# Designing a nanobody against the DnaJ J domain

A phenylalanine on one of the target's helices offers a binder an aromatic surface at a site otherwise rich in charged side chains. The target is the J domain of the chaperone DnaJ from Thermoplasma volcanium, and the binder is a nanobody (VHH). Every structure and outcome here is a computed prediction, with no binding measured.

Target sequence: DYYKILGVDRNASEEDIKKAFRELAKKWHPDLHPDNKAEAEEKFKEISEAYEVLSDPEKRRIYDQTG

Starting nanobody: EVQLVESGGGVVQPGGSLRLSCAASGFISRLYYDYWYRQAAGIERELIASIYGKDLTIYVDSVKGRFTISRDNSENTMYLQMNSLRAEDTGLYYCARIQLYRSSGVPGTLEMFKYWGQGTLVTVSS

The predicted pose of the binder on its target:
């Protein structure tokens, strides 16, 4: 569930989604957190996947319809 | 072949400005994140600016308000505008790209590949 991955409600605005991704990217970028790089890379992939879909209104609409 | 090529480095006085460019070629995906890093002598390479999607930018505190990352998608080029330069900004500046590739529409199939430029030298002489 992409909404759960970004920690936002299903009704989140585009601005809420951007804000959530910004904070998660700062937290999980592998090069900003070298102590746990492998975990950070996996988390970064997860949040990037969610953001790629939810940040585009048309992709988000399709995602909401098909699950 | 995939390439990132930096340019625009040089010698500048404290308080001066430089604009770095990073030309990208050979990339086939339209999904990518772009970055600038710098490396001072004897120090690990440091991420200093990021651009995600259309316009989401993130900067480390030491450059915030002085440096601006931007892109010209029609020229496949990204930039770093550096203002109010200080001696501690001296170093080798690298652009980098994470290219995102989705092999299918199935969740969990997104792949990321990181590419580096070769660096351009910025010297702020005091």
């Amino acid at each position: 569930d992409y909404y759960k991955i970004l920690g936002v409600d299903r009704n989140a605005s585009e601005e809420d989604i951007k804000k959530a991704f910004r904070e998660l990217a700062k937290k999980w970028h592998p090069d900003l957190h070298p102590d746990n790089k492998a975990e950070a890379e996996e988390k970064f992939k997860e949040i990037s996947e969610a953001y790629e879909v939810l940040s585009d209104p048309e992709k988000r609409r399709i995602y909401d319809q098909t699950g | 072949e995939v390439q990132l090529v930096e340019s625009g480095g040089g010698v500048v006085q404290p308080g001066g400005s430089l604009r770095l460019s990073c030309a990208a070629s050979g990339f086939i995906s339209r999904l990518y994140y772009d970055y600038w890093y710098r490396q001072a002598a004897g120090i690990e390479r440091e991420l200093i600016a990021s651009i995600y999607g259309k316009d989401l930018t993130i900067y480390v505190d030491s450059v915030k308000g002085r440096f601006t990352i931007s892109r010209d998608n029609s020229e496949n080029t990204m930039y770093l505008q550096m203002n109010s330069l200080r001696a501690e900004d001296t170093g080798l500046y690298y652009c980098a790209r994470i290219q995102l590739y989705r092999s299918s529409g199935v969740p969990g199939t997104l792949e990321m590949f990181k590419y580096w430029g070769q660096g351009t030298l910025v010297t702020v002489s005091s």

Numbering is sequential along each chain, without an antibody scheme, and residues belong to the binder unless marked as the target's. That phenylalanine is target F44, which forms a hydrophobic patch with target F21. All three binding loops, CDR1 to CDR3, touch the site, as does the framework. Each design is compared with its parent, the best design so far.

1. In CDR2, Y52 rests against target F21, A25 and F44. What does Y52F do to the binder's affinity for the target? It lowers predicted affinity, so the starting design remains the parent. F52 keeps the aromatic contacts but leaves target A25, and Y33 loses its hydrogen bond to target S48. Only a hydroxyl has been removed, which suggests that this group helps position the ring.

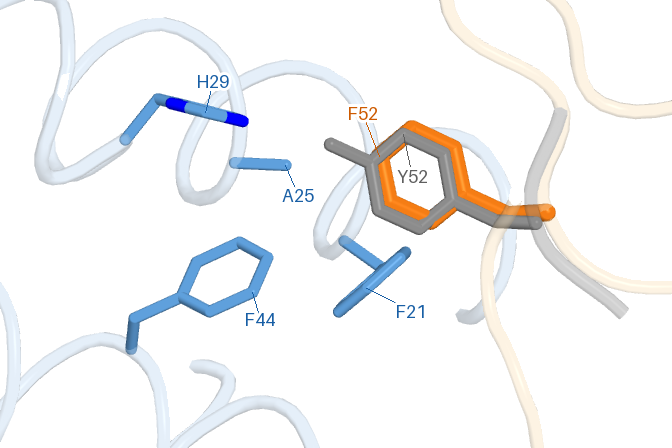
Y52F beside target F21, A25, H29 and F44, with the old side chain gray, the new one orange and target residues blue. These views use one predicted model apiece and draw its polar contacts as dashes; the text counts only contacts that most of the models share.

2. Y35 in CDR1 lies against target H29. What happens to affinity when Y35Q is introduced? Predicted affinity falls. Glutamine forms a hydrogen bond to target H29, but Y33 and L110 lose their hold on target S48. The tyrosine ring may support the surrounding interface in a way that a flexible amide cannot.

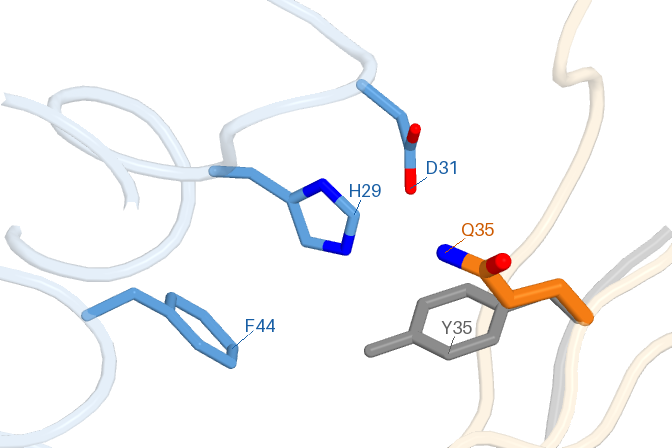
Y35Q with target H29, D31 and F44.

3. Y35 contacts target H29, while T109 in CDR3 only grazes target E49. Is binding gained or reduced with Y35Q/T109R? It is predicted to be reduced. Q35 again bonds to target H29, and R109 brings a positive charge near target K45. M112 reaches target E41, but Y33 leaves target S48 and G108 loses its backbone hydrogen bond to target E49. Repulsion may contribute, although Y35Q is already unfavorable alone.

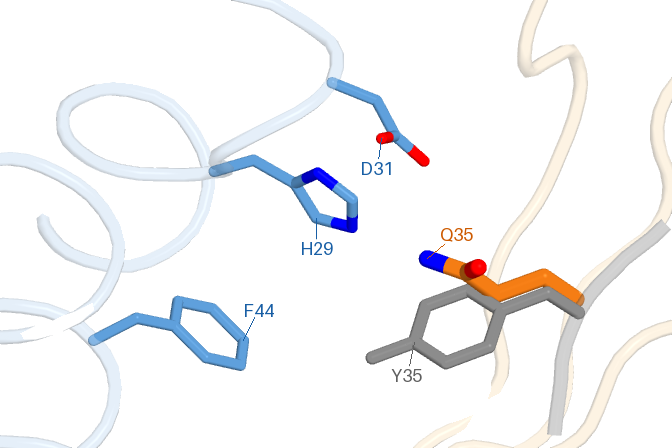
The Y35Q substitution of this pair, with target H29, D31 and F44.

4. L31 in CDR1 touches target E52, and F113 in CDR3 has no lasting target contact. Does L31F/F113V leave affinity intact? No, predicted affinity actually increases, and this design becomes the parent. F31 spans target S48 and E52, while V113 stays off the interface. L56, L110 and M112 gain contacts with target Y51, K45 and E41, respectively. The broader ring plausibly covers the helix better, but neither substitution is tested alone.

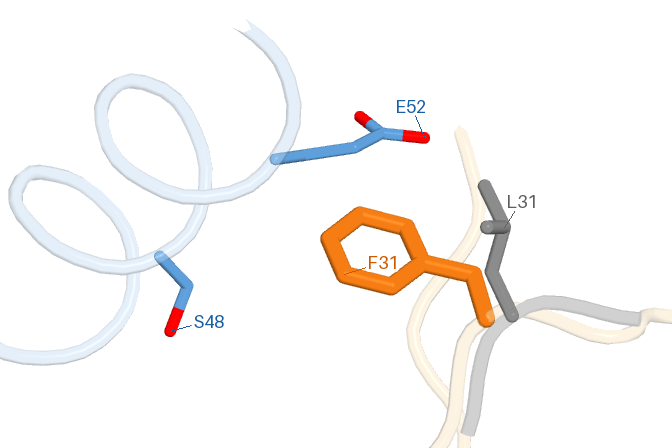
L31F with target S48 and E52.

5. Y52 sits on target F21, A25 and F44, and its neighbor G53 has no regular partner. In which direction, if any, does Y52F/G53K move binding? Downward: modelled binding deteriorates. K53 lies against target Y51 and E52, with a backbone hydrogen bond to the former and a salt bridge to the latter, and K54 meets target S55. However, F52 leaves target A25, L56 leaves target Y51, and D55 loses its salt bridge to target K18. The gains apparently fail to cover these costs.

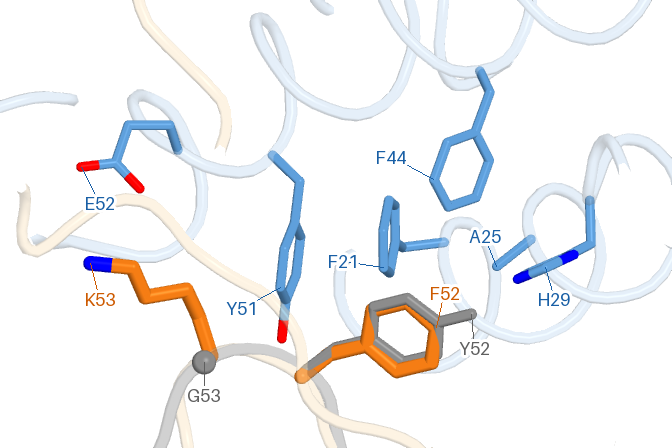
Y52F/G53K with target F21, A25, F44, Y51 and E52.

6. Y33 in CDR1 packs against target F44 and S48 and hydrogen-bonds to that serine, while Y52 covers the hydrophobic patch. What does Y33N/Y52F do to affinity? It lowers predicted affinity sharply. N33 only brushes target S48, and F52 keeps target F21 and F44 but loses target A25. Altering both tyrosines at once may leave the patch poorly supported.

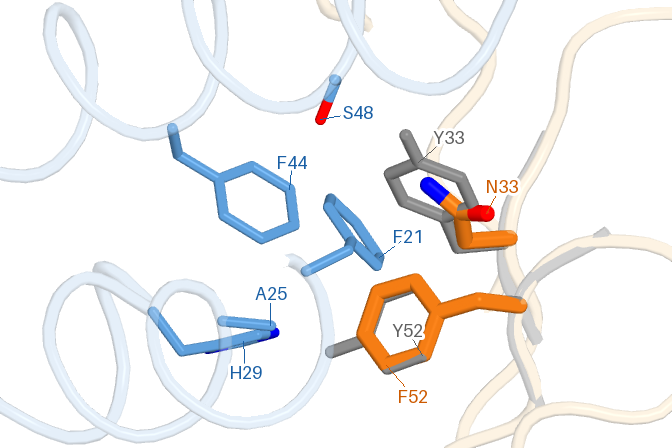
Y33N/Y52F with target F21, A25, F44 and S48.

7. Y52 touches target F21, A25 and F44, and L56, also in CDR2, touches target K18, R22 and Y51. What happens to affinity when Y52H/L56N is introduced? Computed affinity falls steeply. H52 now meets target F21 and Y51, and Y33 picks up target F21. N56 retains only target R22, hydrogen-bonding to it, while T57 loses its backbone bond to that arginine. Smaller, more polar side chains probably suit this greasy surface poorly, though their effects cannot be separated.

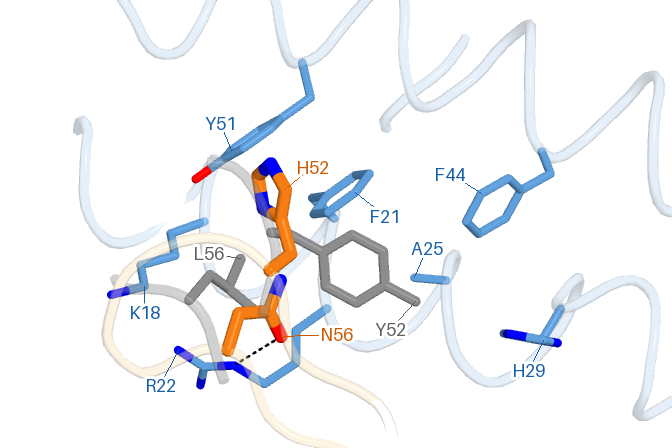
Y52H/L56N with target K18, F21, R22, F44 and Y51.

8. L100 in CDR3 scarcely reaches target S48. Is binding gained or reduced with L100F? A gain is predicted, and this design becomes the parent. F100 nestles against target F44, K45 and S48. Y33 gains target F21, while L56 leaves target Y51. This single substitution earns the credit, most likely because the larger ring fills space that leucine leaves open.

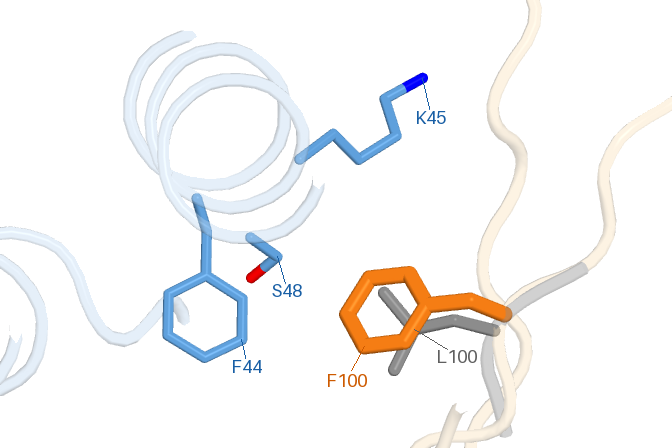
L100F with target F44, K45 and S48.

9. In this parent, Y52 still contacts target F21, A25 and F44. Does Y52F leave affinity intact here? No, predicted affinity drops. This time F52 holds target F21 and A25 and lets go of target F44. Since the lost contact differs from that in design 1, the common cause seems to be the missing hydroxyl, although no hydrogen bond to the target explains its value.

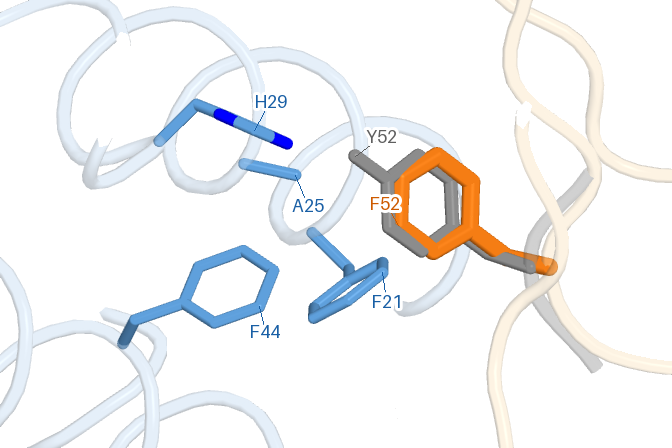
Y52F with target F21, A25, H29 and F44.

10. V106 in CDR3 makes only glancing contact with target E49. In which direction, if any, does V106N move binding? Neither: predicted binding is about the same, and the parent is kept. N106 finds no consistent partner, suggesting that this position contributes little to the interface.

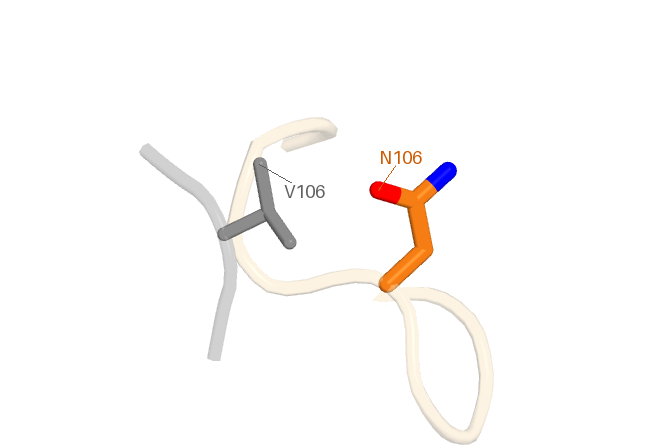
V106N, with the old binder laid onto the new pose and no target residue near enough to draw.

11. Next along the loop, P107 also skims target E49. What does P107S do to affinity? Nothing meaningful; computed affinity holds steady and the parent stays. S107 makes no lasting target contact, while L56 regains target Y51. The rigidity of proline appears dispensable here.

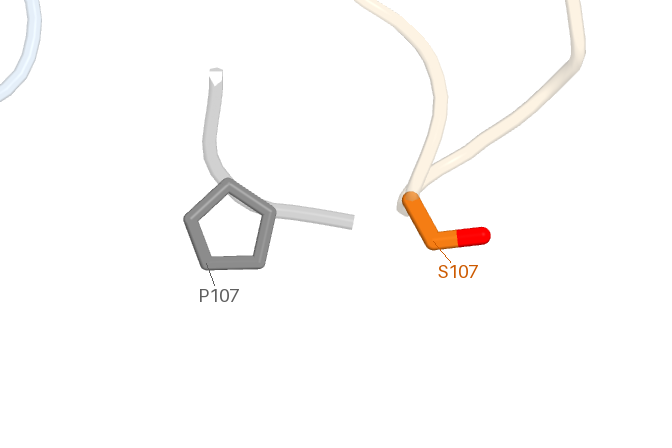
P107S, with the old binder laid onto the new pose and no target residue close enough to show.

12. Y52 lies on target F21, A25 and F44, and G53 remains unengaged. What happens to affinity when Y52F/G53K is introduced with F100 present? Predicted affinity falls. K53 again makes a backbone hydrogen bond to target Y51 and a salt bridge to target E52, and L56 reaches target F21, but F52 loses target A25. Y52F alone is unfavorable in this same parent, so it could account for the decline.

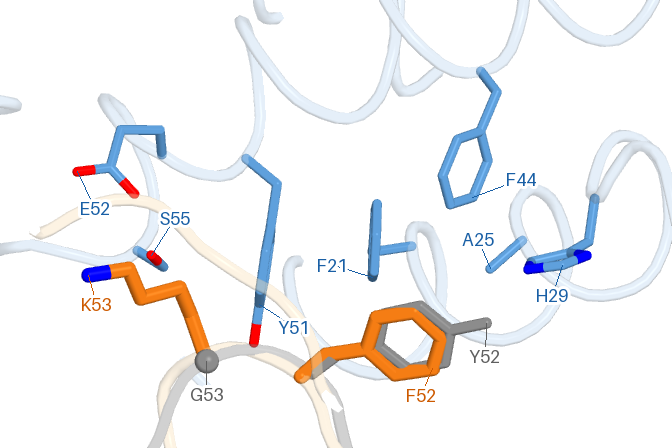
Y52F/G53K with target F21, A25, F44, Y51, E52 and S55.

13. Y32 in CDR1 has no persistent target contact, whereas Y52 occupies the hydrophobic patch. Is binding gained or reduced with Y32R/Y52F? Modelled binding is greatly reduced. R32 finds no partner, and F52 shifts to target F21 and Y51. L56 moves onto the same pair and off target R22, while Y37 stops packing against target D31. The loss exceeds that from Y52F alone, so Y32 may help shape the binder's loops.

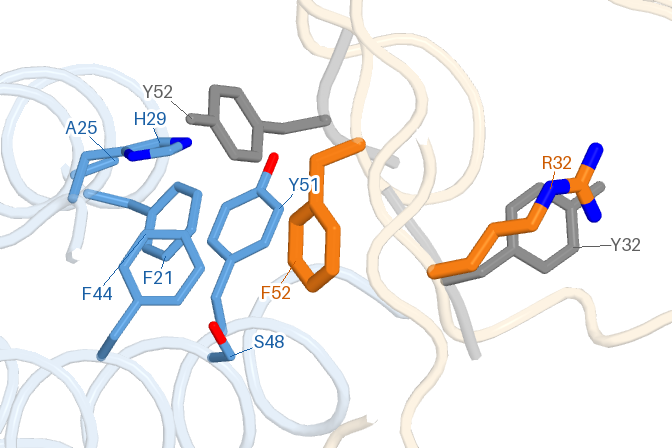
Y32R/Y52F with target F21, A25, F44, S48 and Y51.

14. F100 fits against target F44, K45 and S48. Does F100Y leave affinity intact? No, affinity is expected to drop. Y100 keeps target K45 and S48 and hydrogen-bonds to the serine, but loses target F44. The hydrogen bond from Y33 moves to that serine's backbone, and F31 gains target E49. Accommodating the added hydroxyl probably draws the ring away from its aromatic partner.

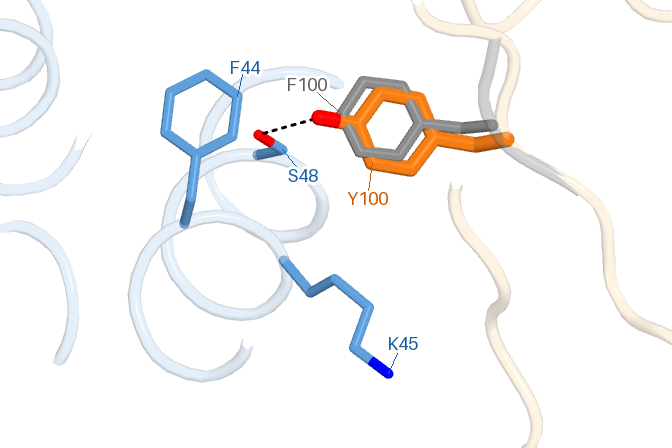
F100Y with target F44, K45 and S48.

15. F31 covers target S48 and E52. In which direction, if any, does F31N move binding? Downward: predicted binding deteriorates. N31 touches and hydrogen-bonds to target E52 but no longer reaches target S48, and L110 loses a backbone hydrogen bond to target K45. Broad packing seems more useful here than a small polar contact.

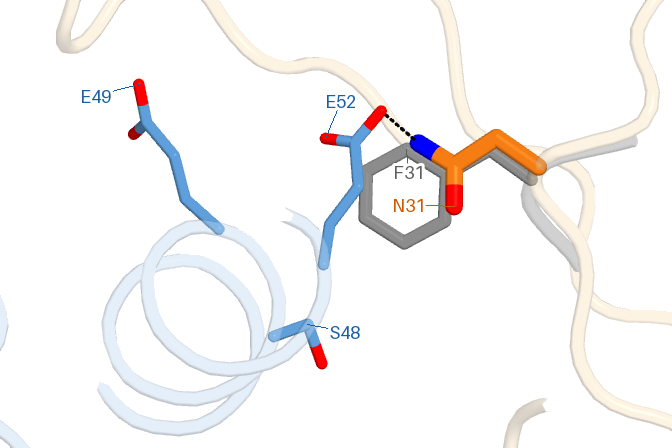
F31N with target S48, E49 and E52.

16. Y33 contacts target F21, F44 and S48, with a hydrogen bond to the last, while G53 has no steady partner. What does Y33N/G53K do to affinity? It raises predicted affinity, making this design the parent. N33 hardly meets target S48, but K53 forms a backbone hydrogen bond to target Y51 and a salt bridge to target E52. K54 gains a backbone hydrogen bond to target K18 and contact with target S55, and L47 meets target L32. Y52 leaves target A25, and the salt bridge from D55 to target K18 breaks. The lysine plausibly pays off when Y52 is retained, although neither substitution is isolated.

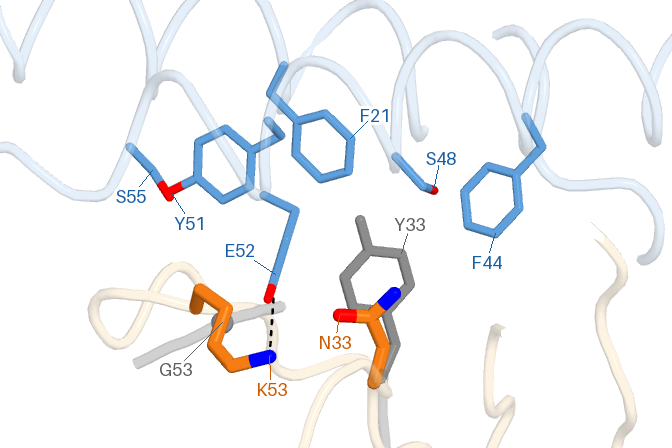
Y33N/G53K with target F21, F44, S48, Y51, E52 and S55.

17. F100 presses against target F44, K45 and S48. L110, also in CDR3, touches target K45 and E49 and has a backbone hydrogen bond to that lysine. What happens to affinity when F100S/L110Y is introduced? Predicted affinity falls a long way. S100 loses touch with the target, and Y110 lies on target E49 and E52, hydrogen-bonding to the latter. F31 leaves target S48, M112 leaves target E41, and K64 approaches the like charge of target K26. Removing the F100 ring is a likely cause, but L110Y may share the blame.

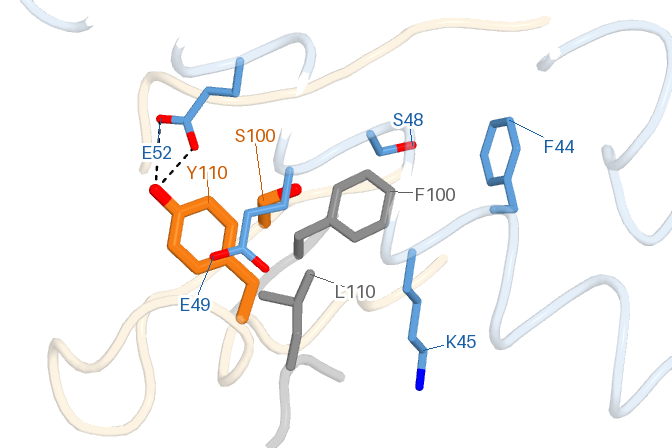
F100S/L110Y with target F44, K45, S48, E49 and E52.

18. F31 rests on target S48 and E52, and T57 in CDR2 makes a backbone hydrogen bond to target R22. Is binding gained or reduced with F31R/T57N? Predicted binding is severely reduced, and the parent stands. The variant cannot be placed reliably on the target, so its contacts offer no explanation.

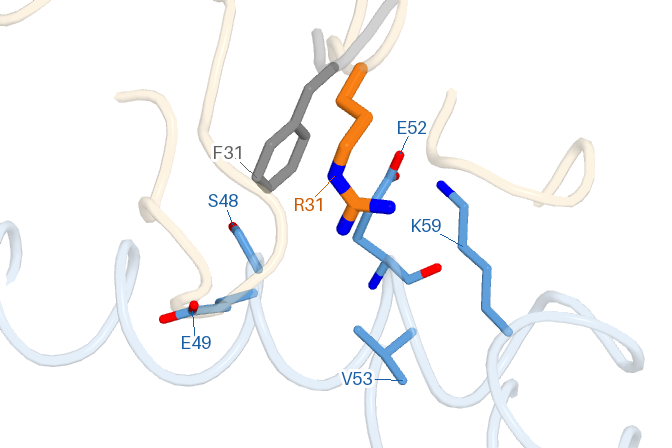
F31R, with the variant laid onto the earlier design's pose, beside target S48, E49, E52, V53 and K59.

The best overall is design 16, which carries L31F/Y33N/G53K/L100F/F113V. Its interface is modelled with confidence, and it is predicted to bind far better than the starting nanobody.

Final sequence: EVQLVESGGGVVQPGGSLRLSCAASGFISRFYNDYWYRQAAGIERELIASIYKKDLTIYVDSVKGRFTISRDNSENTMYLQMNSLRAEDTGLYYCARIQFYRSSGVPGTLEMVKYWGQGTLVTVSS

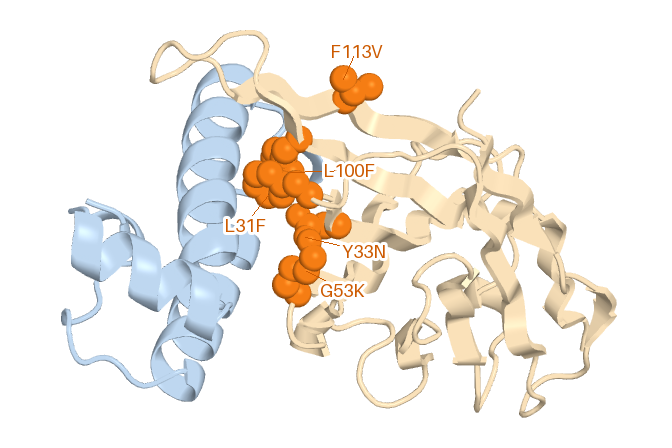
The final complex, with the target pale blue, the binder pale orange and side chains that differ from the start as orange spheres.

The predictions favor aromatic rings on the target's hydrophobic patch and the adjoining helix surface. The clearest preferences are tyrosine at binder position 52, against target F21 and F44, and phenylalanine at 100, against target F44, K45 and S48. Phenylalanine also suits position 31, over target S48 and E52. Lysine at 53, paired with target E52, is favored in combination with N33 and Y52.

Around this core, the best model keeps Y35 on target H29, Y37 and K114 on target D31, L56 to I58 along target R22, and L110 and M112 beside target K45. Of these, only Y35 is tested alone, and its ring is preferred to glutamine. Positions 106 and 107 tolerate the polar replacements tried.

The predictions argue against treating tyrosine and phenylalanine as interchangeable at 52 or 100, and against assuming that a residue off the interface, such as Y32, is free to change. They also disfavor trading packing for a hydrogen bond: at 31, 35 and 100, that exchange comes with weaker modelled binding.